# A nanobody against a Halomonas CP4-like integrase

The target is a CP4-like integrase from Halomonas sp. BC04, possibly a single domain of it: MPPPKKGGMNGGTTTCFPFGALMSHRQTNKLTATAVRNAKSRVRTFRLADGGGLYLEVTPSGGKYWRLKYRFHGKEKRLAIGVYGSKDGDVSLAQARDERDKANKLLAQGSDPSTVK

The starting binder is a 119-residue nanobody (VHH): EVQLLESGGGLVQPGGSLRLSCAASGRTISSFDMAWFRQAPGKERELVSEIDSGGNTYYADSVKGRFTISRDNSKNTLYLQMNSLKPEDTAVYYCNALDVSSSYGVQYWGQGTLVTVSS

In silico complex, binder last:
């Protein structure tokens, strides 16, 4: 659990965050921009959680990919958000968090984020 | 929460040896994948060696046969034995811990220890 805990726990909605019984959401925004930038490849693919289902997947070739783990109609699913980076078309930590929040809002409305996006 | 503190860096002549230590506190590291990285001036941080929780080791080609990674779980400490040092080994060496005890890991970094290989 990182020391700079606070930050993006703000969730958009007053009723949803962080007062719900959603235990996984009480520890959102666990990554820092520095931690994401400095994440270095290992021999095997690994994943770094931000919370709320959002994680960074780091591959041996050096790729860093934002993904969202979620459940829909009892099935566990994963949404590909995009490639981490600062180039046009790449996804920053802040943007990945926006996509997570948007997807979780769709889930709360009964829609599968992978089909609406 | 895991804190990592490297030590054992210093100035050494080519052909010399150093042993780096990385003391972990806060949690036991026996289930972590541990690694040493290094960063030379003006270069990106690079993986030097890795030891997983099962004891499997990996070495960058530039250090194979010269460096040995090890861990002592009773002391919660990671080591790097560096032999036959060369000027190109000059860098800040960083300890890295990857907690893989769940499907989604957490990565921790130490502050680094400087190794200078120079006559």
């Amino acid at each position: 659990m990182p020391p700079p805990k606070k930050g993006g726990m703000n969730g958009g909605t007053t009723t949803c965050f962080p007062f719900g019984a959603l235990m996984s959401h009480r520890q959102t925004n666990k990554l820092t921009a520095t931690a994401v930038r400095n994440a270095k490849s290992r021999v095997r693919t690994f994943r770094l959680a931000d919370g709320g289902g959002l994680y960074l997947e780091v591959t041996p070739s050096g790729g860093k990919y934002w993904r969202l783990k979620y459940r829909f109609h009892g099935k566990e699913k994963r949404l590909a958000i995009g490639v981490y980076g600062s180039k046009d078309g790449d996804v920053s930590l802040a943007q990945a968090r926006d996509e997570r929040d948007k997807a979780n809002k769709l889930l709360a409305q009964g829609s599968d984020p992978s089909t609406v996006k | 929460e895991v804190q990592l503190l490297e030590s054992g860096g210093g100035l050494v002549q080519p052909g010399g040896s150093l042993r780096l230590s990385c003391a972990a506190s806060g949690r036991t590291i026996s289930s972590f994948d541990m690694a040493w990285f290094r960063q030379a001036p003006g270069k990106e941080r690079e993986l030097v060696s890795e030891i997983d929780s099962g004891g499997n080791t990996y070495y960058a080609d530039s250090v194979k046969g010269r460096f040995t990674i090890s861990r002592d779980n009773s002391k919660n400490t990671l080591y790097l034995q560096m032999n036959s040092l060369k000027p190109e080994d000059t860098a800040v060496y960083y300890c890295n811990a990857l907690d893989v005890s769940s499907s989604y890991g957490v990565q921790y970094w130490g502050q680094g220890t400087l190794v200078t290989v120079s006559s």

The site on the target takes in helical residues Ala35 and Asn38, loop residues Lys30, Leu31 and Ala39 through Arg44, and strand residues Phe46 through Ala49 and Lys69. Numbering is sequential along each chain and follows no antibody scheme.

All structures and effects here are computed predictions, plausible but untested by experiment. Each candidate is compared with the baseline, the best design up to that point. The first baseline is the starting nanobody, which the model cannot place on the target with confidence.

## The three binder loops

The first candidate carries Met34Tyr in CDR1, and the predicted call is that binding is flat. Where Met34 has no dependable contacts, Tyr34 forms a hydrogen bond to the target's Arg42. That bond uses the binder's backbone, so it says little in favor of the aromatic ring. The replacement is not kept.

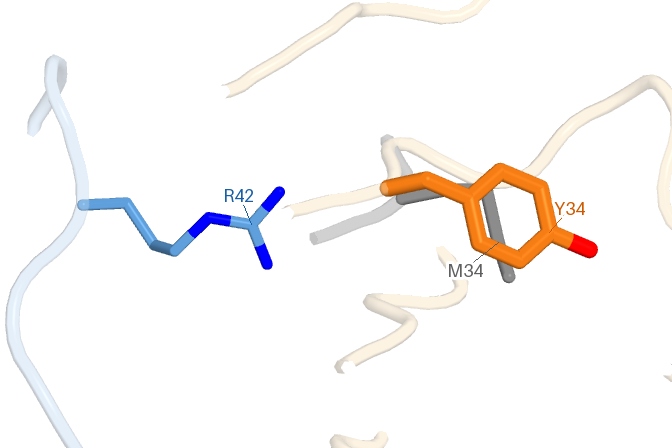
Met34Tyr is shown near target Arg42, with the old side chain in gray, the new one in orange and target residues in blue. Throughout, dashed lines are the polar contacts of just the one model drawn; the text follows the consensus of the predictions, so the two can differ.

The variant combining Glu50Gly in CDR2 with Ser103Arg in CDR3 shows reduced predicted binding. Neither it nor the baseline has a reliable placement. Removing an acid and adding a base makes the binder more positive, which may suit a site bearing lysines and arginines poorly, though the two effects cannot be separated.

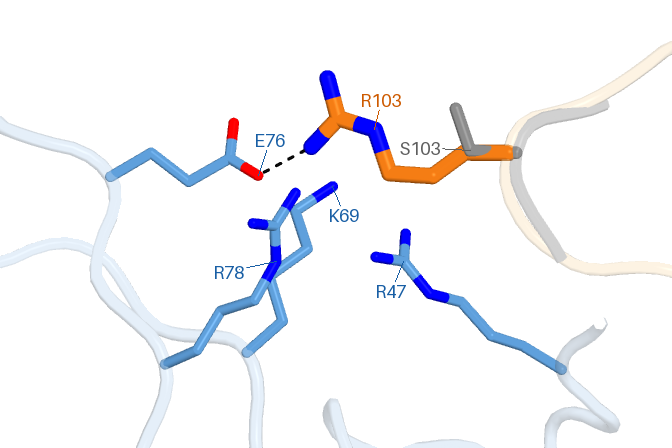
Ser103Arg is shown with target Arg47, Lys69, Glu76 and Arg78.

For this binder, Leu98Phe together with Gln107Arg, both in CDR3, is expected to hinder binding. One trades a branched side chain for a larger ring, and the other adds positive charge. The docking stays uncertain, so no contact explains the loss.

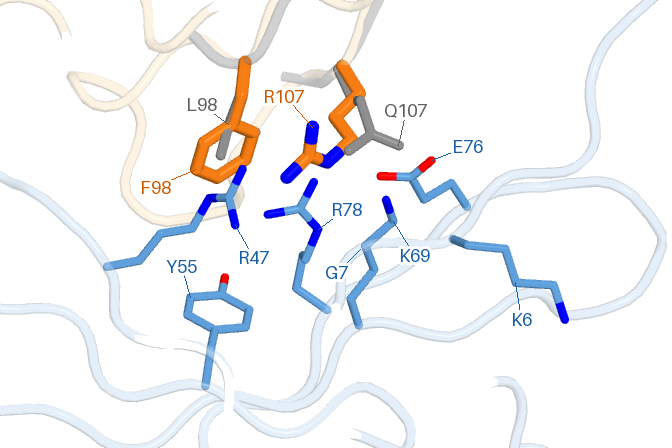
Gln107Arg and Leu98Phe are shown with target residues including Arg47, Tyr55 and Lys69, the old binder overlaid on the new pose.

With Ala35Lys in CDR1 and Gly105Thr and Tyr108Ser in CDR3, modelled binding probably deteriorates. The candidate introduces a long cation, restricts a flexible glycine position and removes an aromatic ring. Any of these could matter, and there is no trustworthy interface to distinguish them.

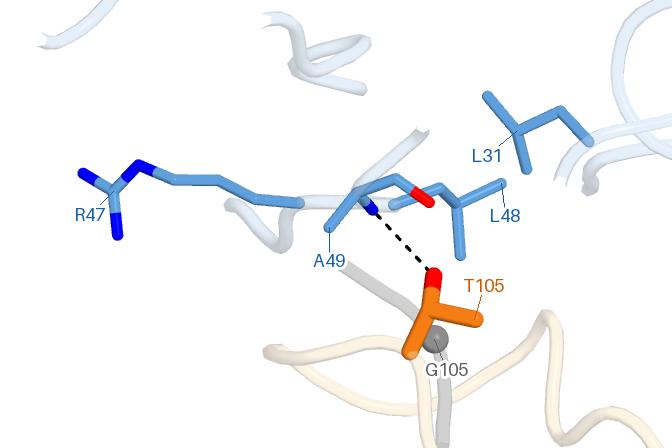
Gly105Thr is shown with target Leu31, Arg47, Leu48 and Ala49, the old binder overlaid on the new pose.

Evaluated together, Asp33Ala in CDR1 and Leu98Pro and Tyr104Phe in CDR3 hurt predicted binding. The binder gives up a carboxylate and a hydroxyl, while proline constrains the backbone near the start of CDR3. Its position on the target remains unresolved, as does the cause.

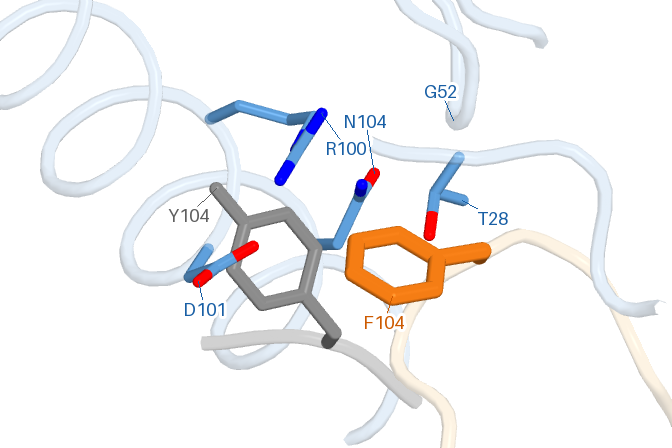
Tyr104Phe is shown with target Thr28, Gly52, Arg100, Asp101 and Asn104, the old binder overlaid on the new pose.

## CDR3 and position 50 of CDR2

Modeling suggests that, with Leu98Asn, Tyr104Arg and Tyr108Phe, the binder loses affinity for the target. These CDR3 replacements make position 98 polar, put a positive charge at 104 and remove the hydroxyl at 108. No settled binding mode emerges to single one out.

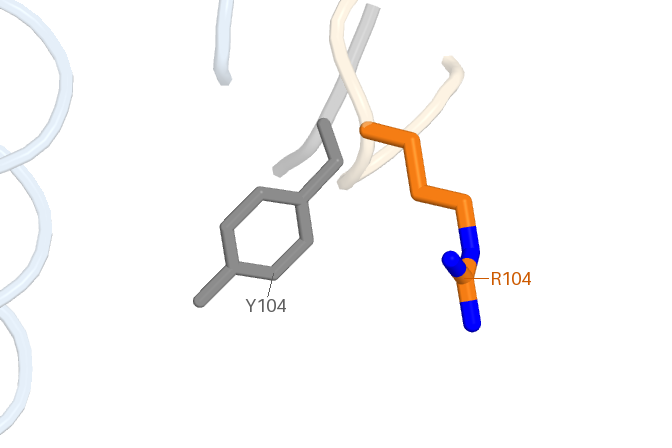
Tyr104Arg is shown with the old binder overlaid on the new pose and no target residue close enough to draw.

For Leu98Tyr alone, the computed call is that binding is down. Neither side chain has contacts that can be trusted, but this time the loss belongs to one replacement. Every candidate so far that changes the binder's Leu98 fares worse, suggesting that its size and nonpolar character both matter.

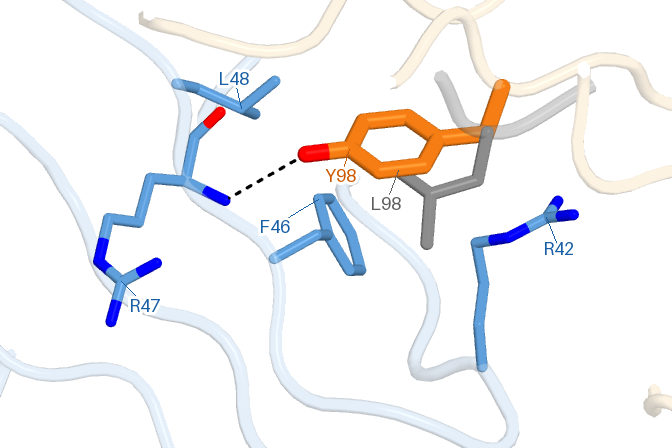
Leu98Tyr is shown with target Arg42, Phe46, Arg47 and Leu48.

The Tyr104His variant shows essentially unchanged predicted binding. A smaller, more polar ring leaves the placement as uncertain as before. The starting binder apparently does not depend on tyrosine here, and the baseline stays as it is.

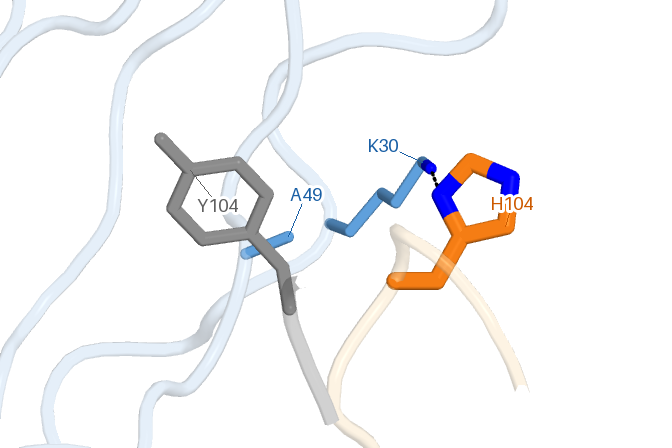
Tyr104His is shown with target Lys30 and Ala49, the old binder overlaid on the new pose.

Pairing Tyr104Glu with Gly105Trp is predicted to hinder binding. The first puts an acid in CDR3, and the second puts the largest side chain where there was none. Tryptophan could crowd the loop or restrict its shape, but no dependable contacts are available to test that idea.

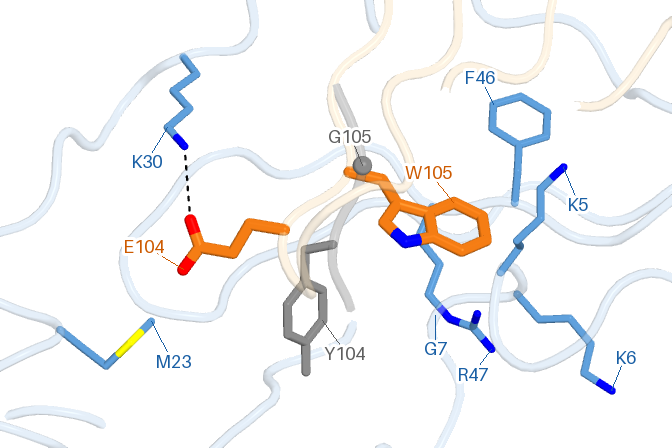
Tyr104Glu and Gly105Trp are shown with target residues including Lys30, Phe46 and Arg47, the old binder overlaid on the new pose.

For the Glu50Tyr variant, binding probably deteriorates according to the model. This CDR2 replacement exchanges a carboxylate for a bulky neutral ring, and the docking is unclear on both sides of the comparison. Taken with the earlier glycine candidate, it suggests that the acid is useful.

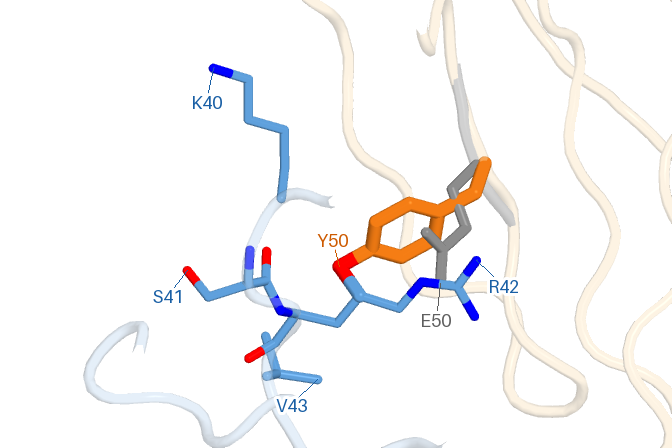
Glu50Tyr is shown with target Lys40, Ser41, Arg42 and Val43, the old binder overlaid on the new pose.

Tyr104Asn and Gln107Glu are evaluated as a pair, and they hurt computed binding. No reliable contacts appear to explain this. The pair does make CDR3 more negative, so adding acid is evidently no general recipe, even against a basic site.

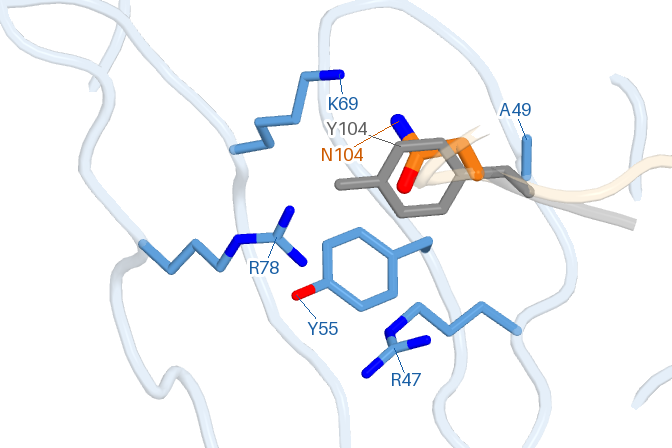
Tyr104Asn is shown with target Arg47, Ala49, Tyr55, Lys69 and Arg78.

Modeling suggests that the binder loses affinity with Glu50Ile and Tyr104Gln. The complex is again poorly defined. Glycine, tyrosine and isoleucine at binder position 50 all appear in weaker candidates and all lack the negative charge, although only tyrosine is tested alone.

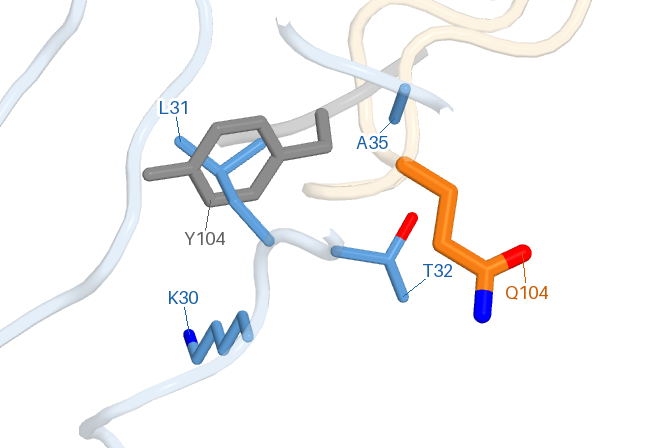
Tyr104Gln is shown with target Lys30, Leu31, Thr32 and Ala35, the old binder overlaid on the new pose.

For Tyr104Glu by itself, the predicted call is that binding is flat. The model still cannot settle on a placement, and the starting design remains the baseline. Since glutamate is tolerated alone, the earlier loss with Tyr104Glu and Gly105Trp points toward the tryptophan.

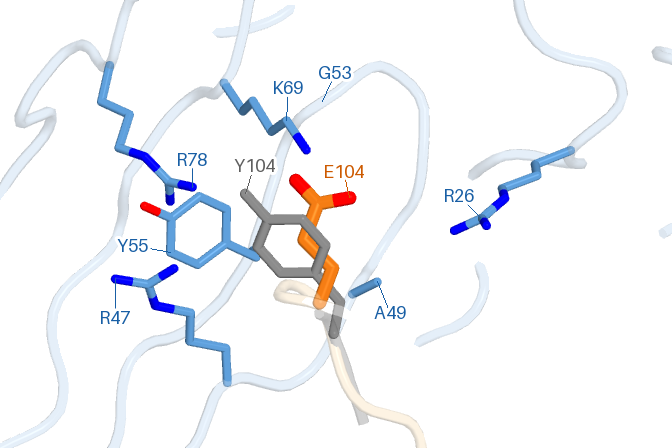
Tyr104Glu is shown with target residues including Arg47, Ala49, Tyr55, Lys69 and Arg78.

## Facing the target's loop and strands

The variant with Asn56Arg in CDR2 and Ser103Asp in CDR3 shows improved predicted binding. Where the baseline has no defined interface, this candidate docks with confidence. The binder's Asp103 lies at the edge of contact with target Arg47, Lys69 and Arg78, a positive cluster that should welcome an acid. The binder's Arg56 sits close to target Arg44, a pairing of like charges that would normally be unfavorable.

Asp103 therefore offers the easier explanation, and it fits the earlier loss in the candidate containing Ser103Arg. Neither replacement is tested alone, however, so the credit is shared. Both are carried into the new baseline.

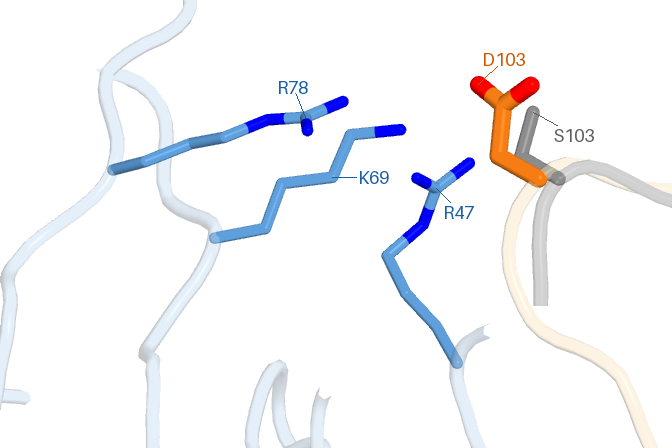
Ser103Asp is shown with target Arg47, Lys69 and Arg78.

For this binder, Asp33Phe in CDR1 is expected to hinder binding. In the baseline, the backbone of Asp33 hydrogen-bonds to target Arg42, and with phenylalanine the model no longer places the binder reliably. A backbone bond needs no particular side chain, so the large nonpolar ring may be disturbing the approach to the arginine. The replacement is dropped.

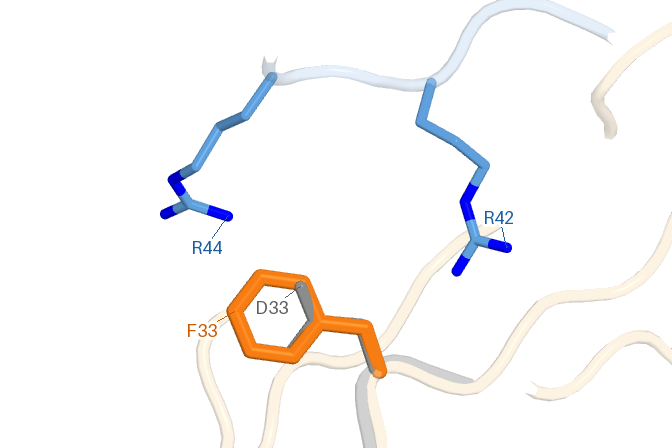
Asp33Phe is shown with target Arg42 and Arg44.

With Leu98Arg in CDR3, modelled binding probably deteriorates, and by a large margin. The baseline's Leu98 rests against target Arg42 and Phe46, while the variant loses its defined placement altogether. Leucine can fit against an aromatic ring and the hydrocarbon stem of an arginine. The replacement likely spoils that fit and brings a positive charge beside another. Leu98 stays.

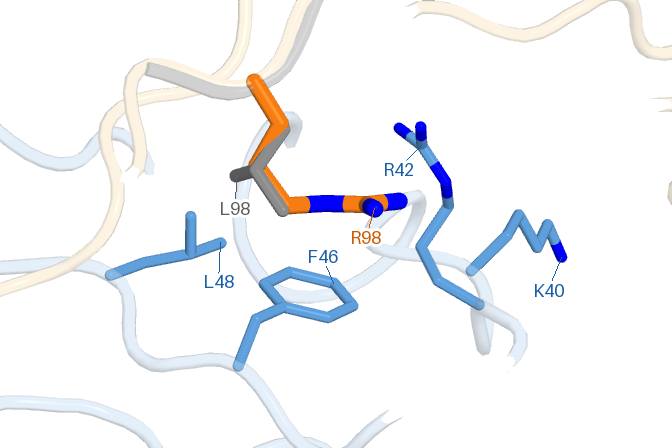
Leu98Arg is shown with target Lys40, Arg42, Phe46 and Leu48, the variant overlaid on the earlier design's pose.

Phe32Leu and Asp33Ser in CDR1 are evaluated with Tyr104Asn in CDR3, and together they help predicted binding. Binder position 32 makes no lasting target contact with either side chain. Ser33 keeps the backbone hydrogen bond to target Arg42 and adds one through its hydroxyl. Tyr104 lies against target Arg47, Ala49, Tyr55 and Lys69, whereas the smaller Asn104 retains only Ala49.

Elsewhere, the binder's Ala35 comes to rest on target Arg42, and its Asp103 forms a salt bridge with target Arg47. Removing the tyrosine ring may let the acid reach that partner. This is an inference, and Tyr104Asn also appears in an earlier, weaker candidate, so it cannot be credited alone. All three replacements join the baseline.

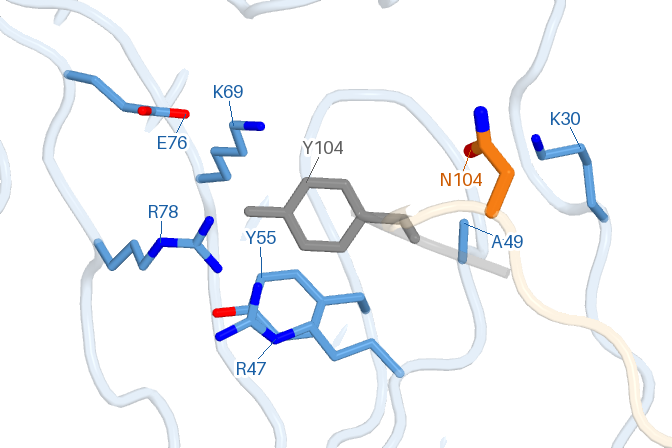
Tyr104Asn is shown with target residues including Lys30, Arg47, Ala49, Tyr55 and Lys69.

Modeling suggests that, with Tyr58Gln in CDR2 and Leu98Asn in CDR3, the binder loses a great deal of affinity. In the baseline, Tyr58 covers target Val43 and Leu98 meets target Arg42 and Phe46. With polar amides at both positions, the docking becomes uncertain. Losing two nonpolar contacts is a plausible cause, though their shares are unknown. Neither replacement is kept.

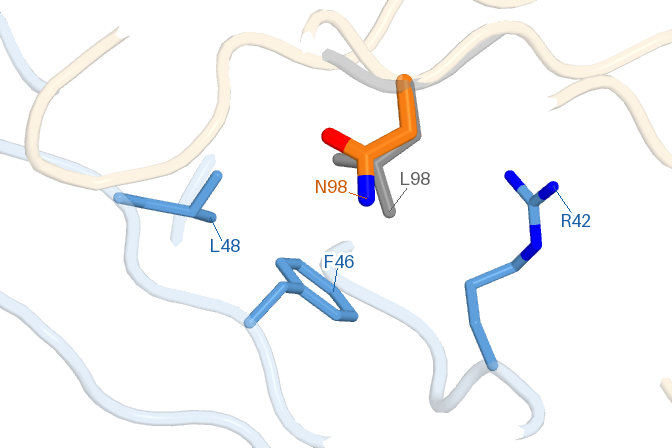
Leu98Asn is shown with target Arg42, Phe46 and Leu48, the variant overlaid on the earlier design's pose.

For Val106Tyr in CDR3, the predicted call is that binding is up by a large margin. The binder's Val106 only grazes target Leu48, whereas Tyr106 lies against target Leu31. The longer aromatic side chain seems to reach a nonpolar surface that valine cannot.

Neighboring contacts change too. The backbone of binder Asp103 gains a hydrogen bond to target Lys30, while target Arg47 loses both its salt bridge with Asp103 and its backbone-to-backbone bond with binder Gly105. The new arrangement apparently more than repays those losses, and Val106Tyr is kept.

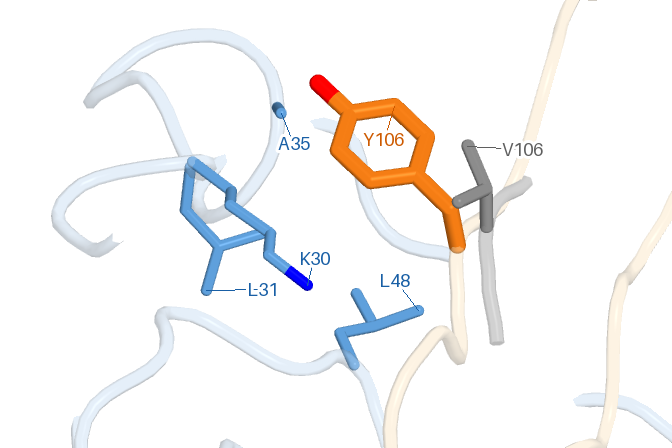
Val106Tyr is shown with target Lys30, Leu31, Ala35 and Leu48.

## The whole interface

The best design carries Phe32Leu, Asp33Ser, Asn56Arg, Ser103Asp, Tyr104Asn and Val106Tyr. It has a confidently modelled interface and is predicted to bind far better than the starting nanobody.

Its sequence is: EVQLLESGGGLVQPGGSLRLSCAASGRTISSLSMAWFRQAPGKERELVSEIDSGGRTYYADSVKGRFTISRDNSKNTLYLQMNSLKPEDTAVYYCNALDVSSDNGYQYWGQGTLVTVSS

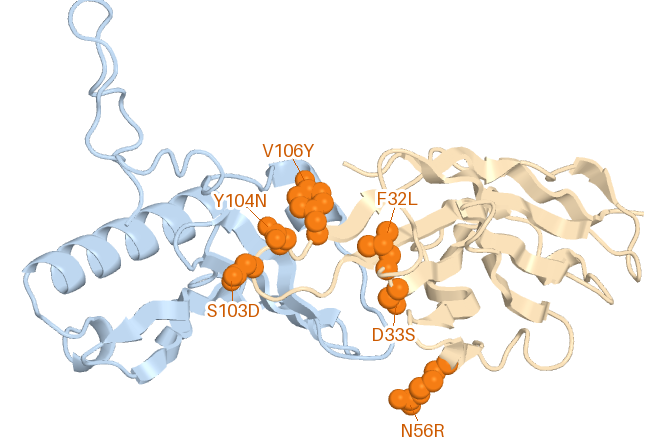
The whole final complex is shown with the target in pale blue, the binder in pale orange and side chains that differ from the start as orange spheres.

The predictions favor a binder that surrounds the target's Arg42 with both polar and nonpolar partners. Binder Glu50 supplies a salt bridge, Ser33 and Asn96 supply hydrogen bonds, and Ala35, Phe37, Leu47 and Leu98 lie against it. Leu98 also meets target Phe46, and every candidate that replaces it is predicted to be weaker. Next door, target Val43 takes a backbone hydrogen bond from binder Glu50 and is covered by binder Tyr58.

The target's Lys40 draws on the binder's framework, forming a salt bridge with Glu44 and resting against Phe37 and Trp109. These three positions are never varied, so their value is inferred from the model's contacts alone. Binder Gln107 bonds to the backbone of Lys40 and also touches target Phe46.

In CDR3, the predictions favor tyrosine at 106 against target Leu31, the clearest gain from a single replacement. They also support an acid at 103, which finally pairs with target Lys69, and accommodate a small amide at 104, which bonds to target Lys30. Glycine at 105 pairs its backbone with that of target Ala49. The binder's Leu32 and Arg56 arrive only alongside other replacements and have no demonstrated benefit of their own, with Arg56 still close to the like charge of target Arg44.

The predictions argue against removing the acid at binder position 50, putting a bulky ring at 33 or 105, or exchanging Leu98 for an aromatic, polar or charged residue. What they favor overall is acids placed at specific target lysines and arginines, small polar groups where hydrogen bonds are within reach, and well-fitted nonpolar surfaces over target Leu31, Val43 and Phe46.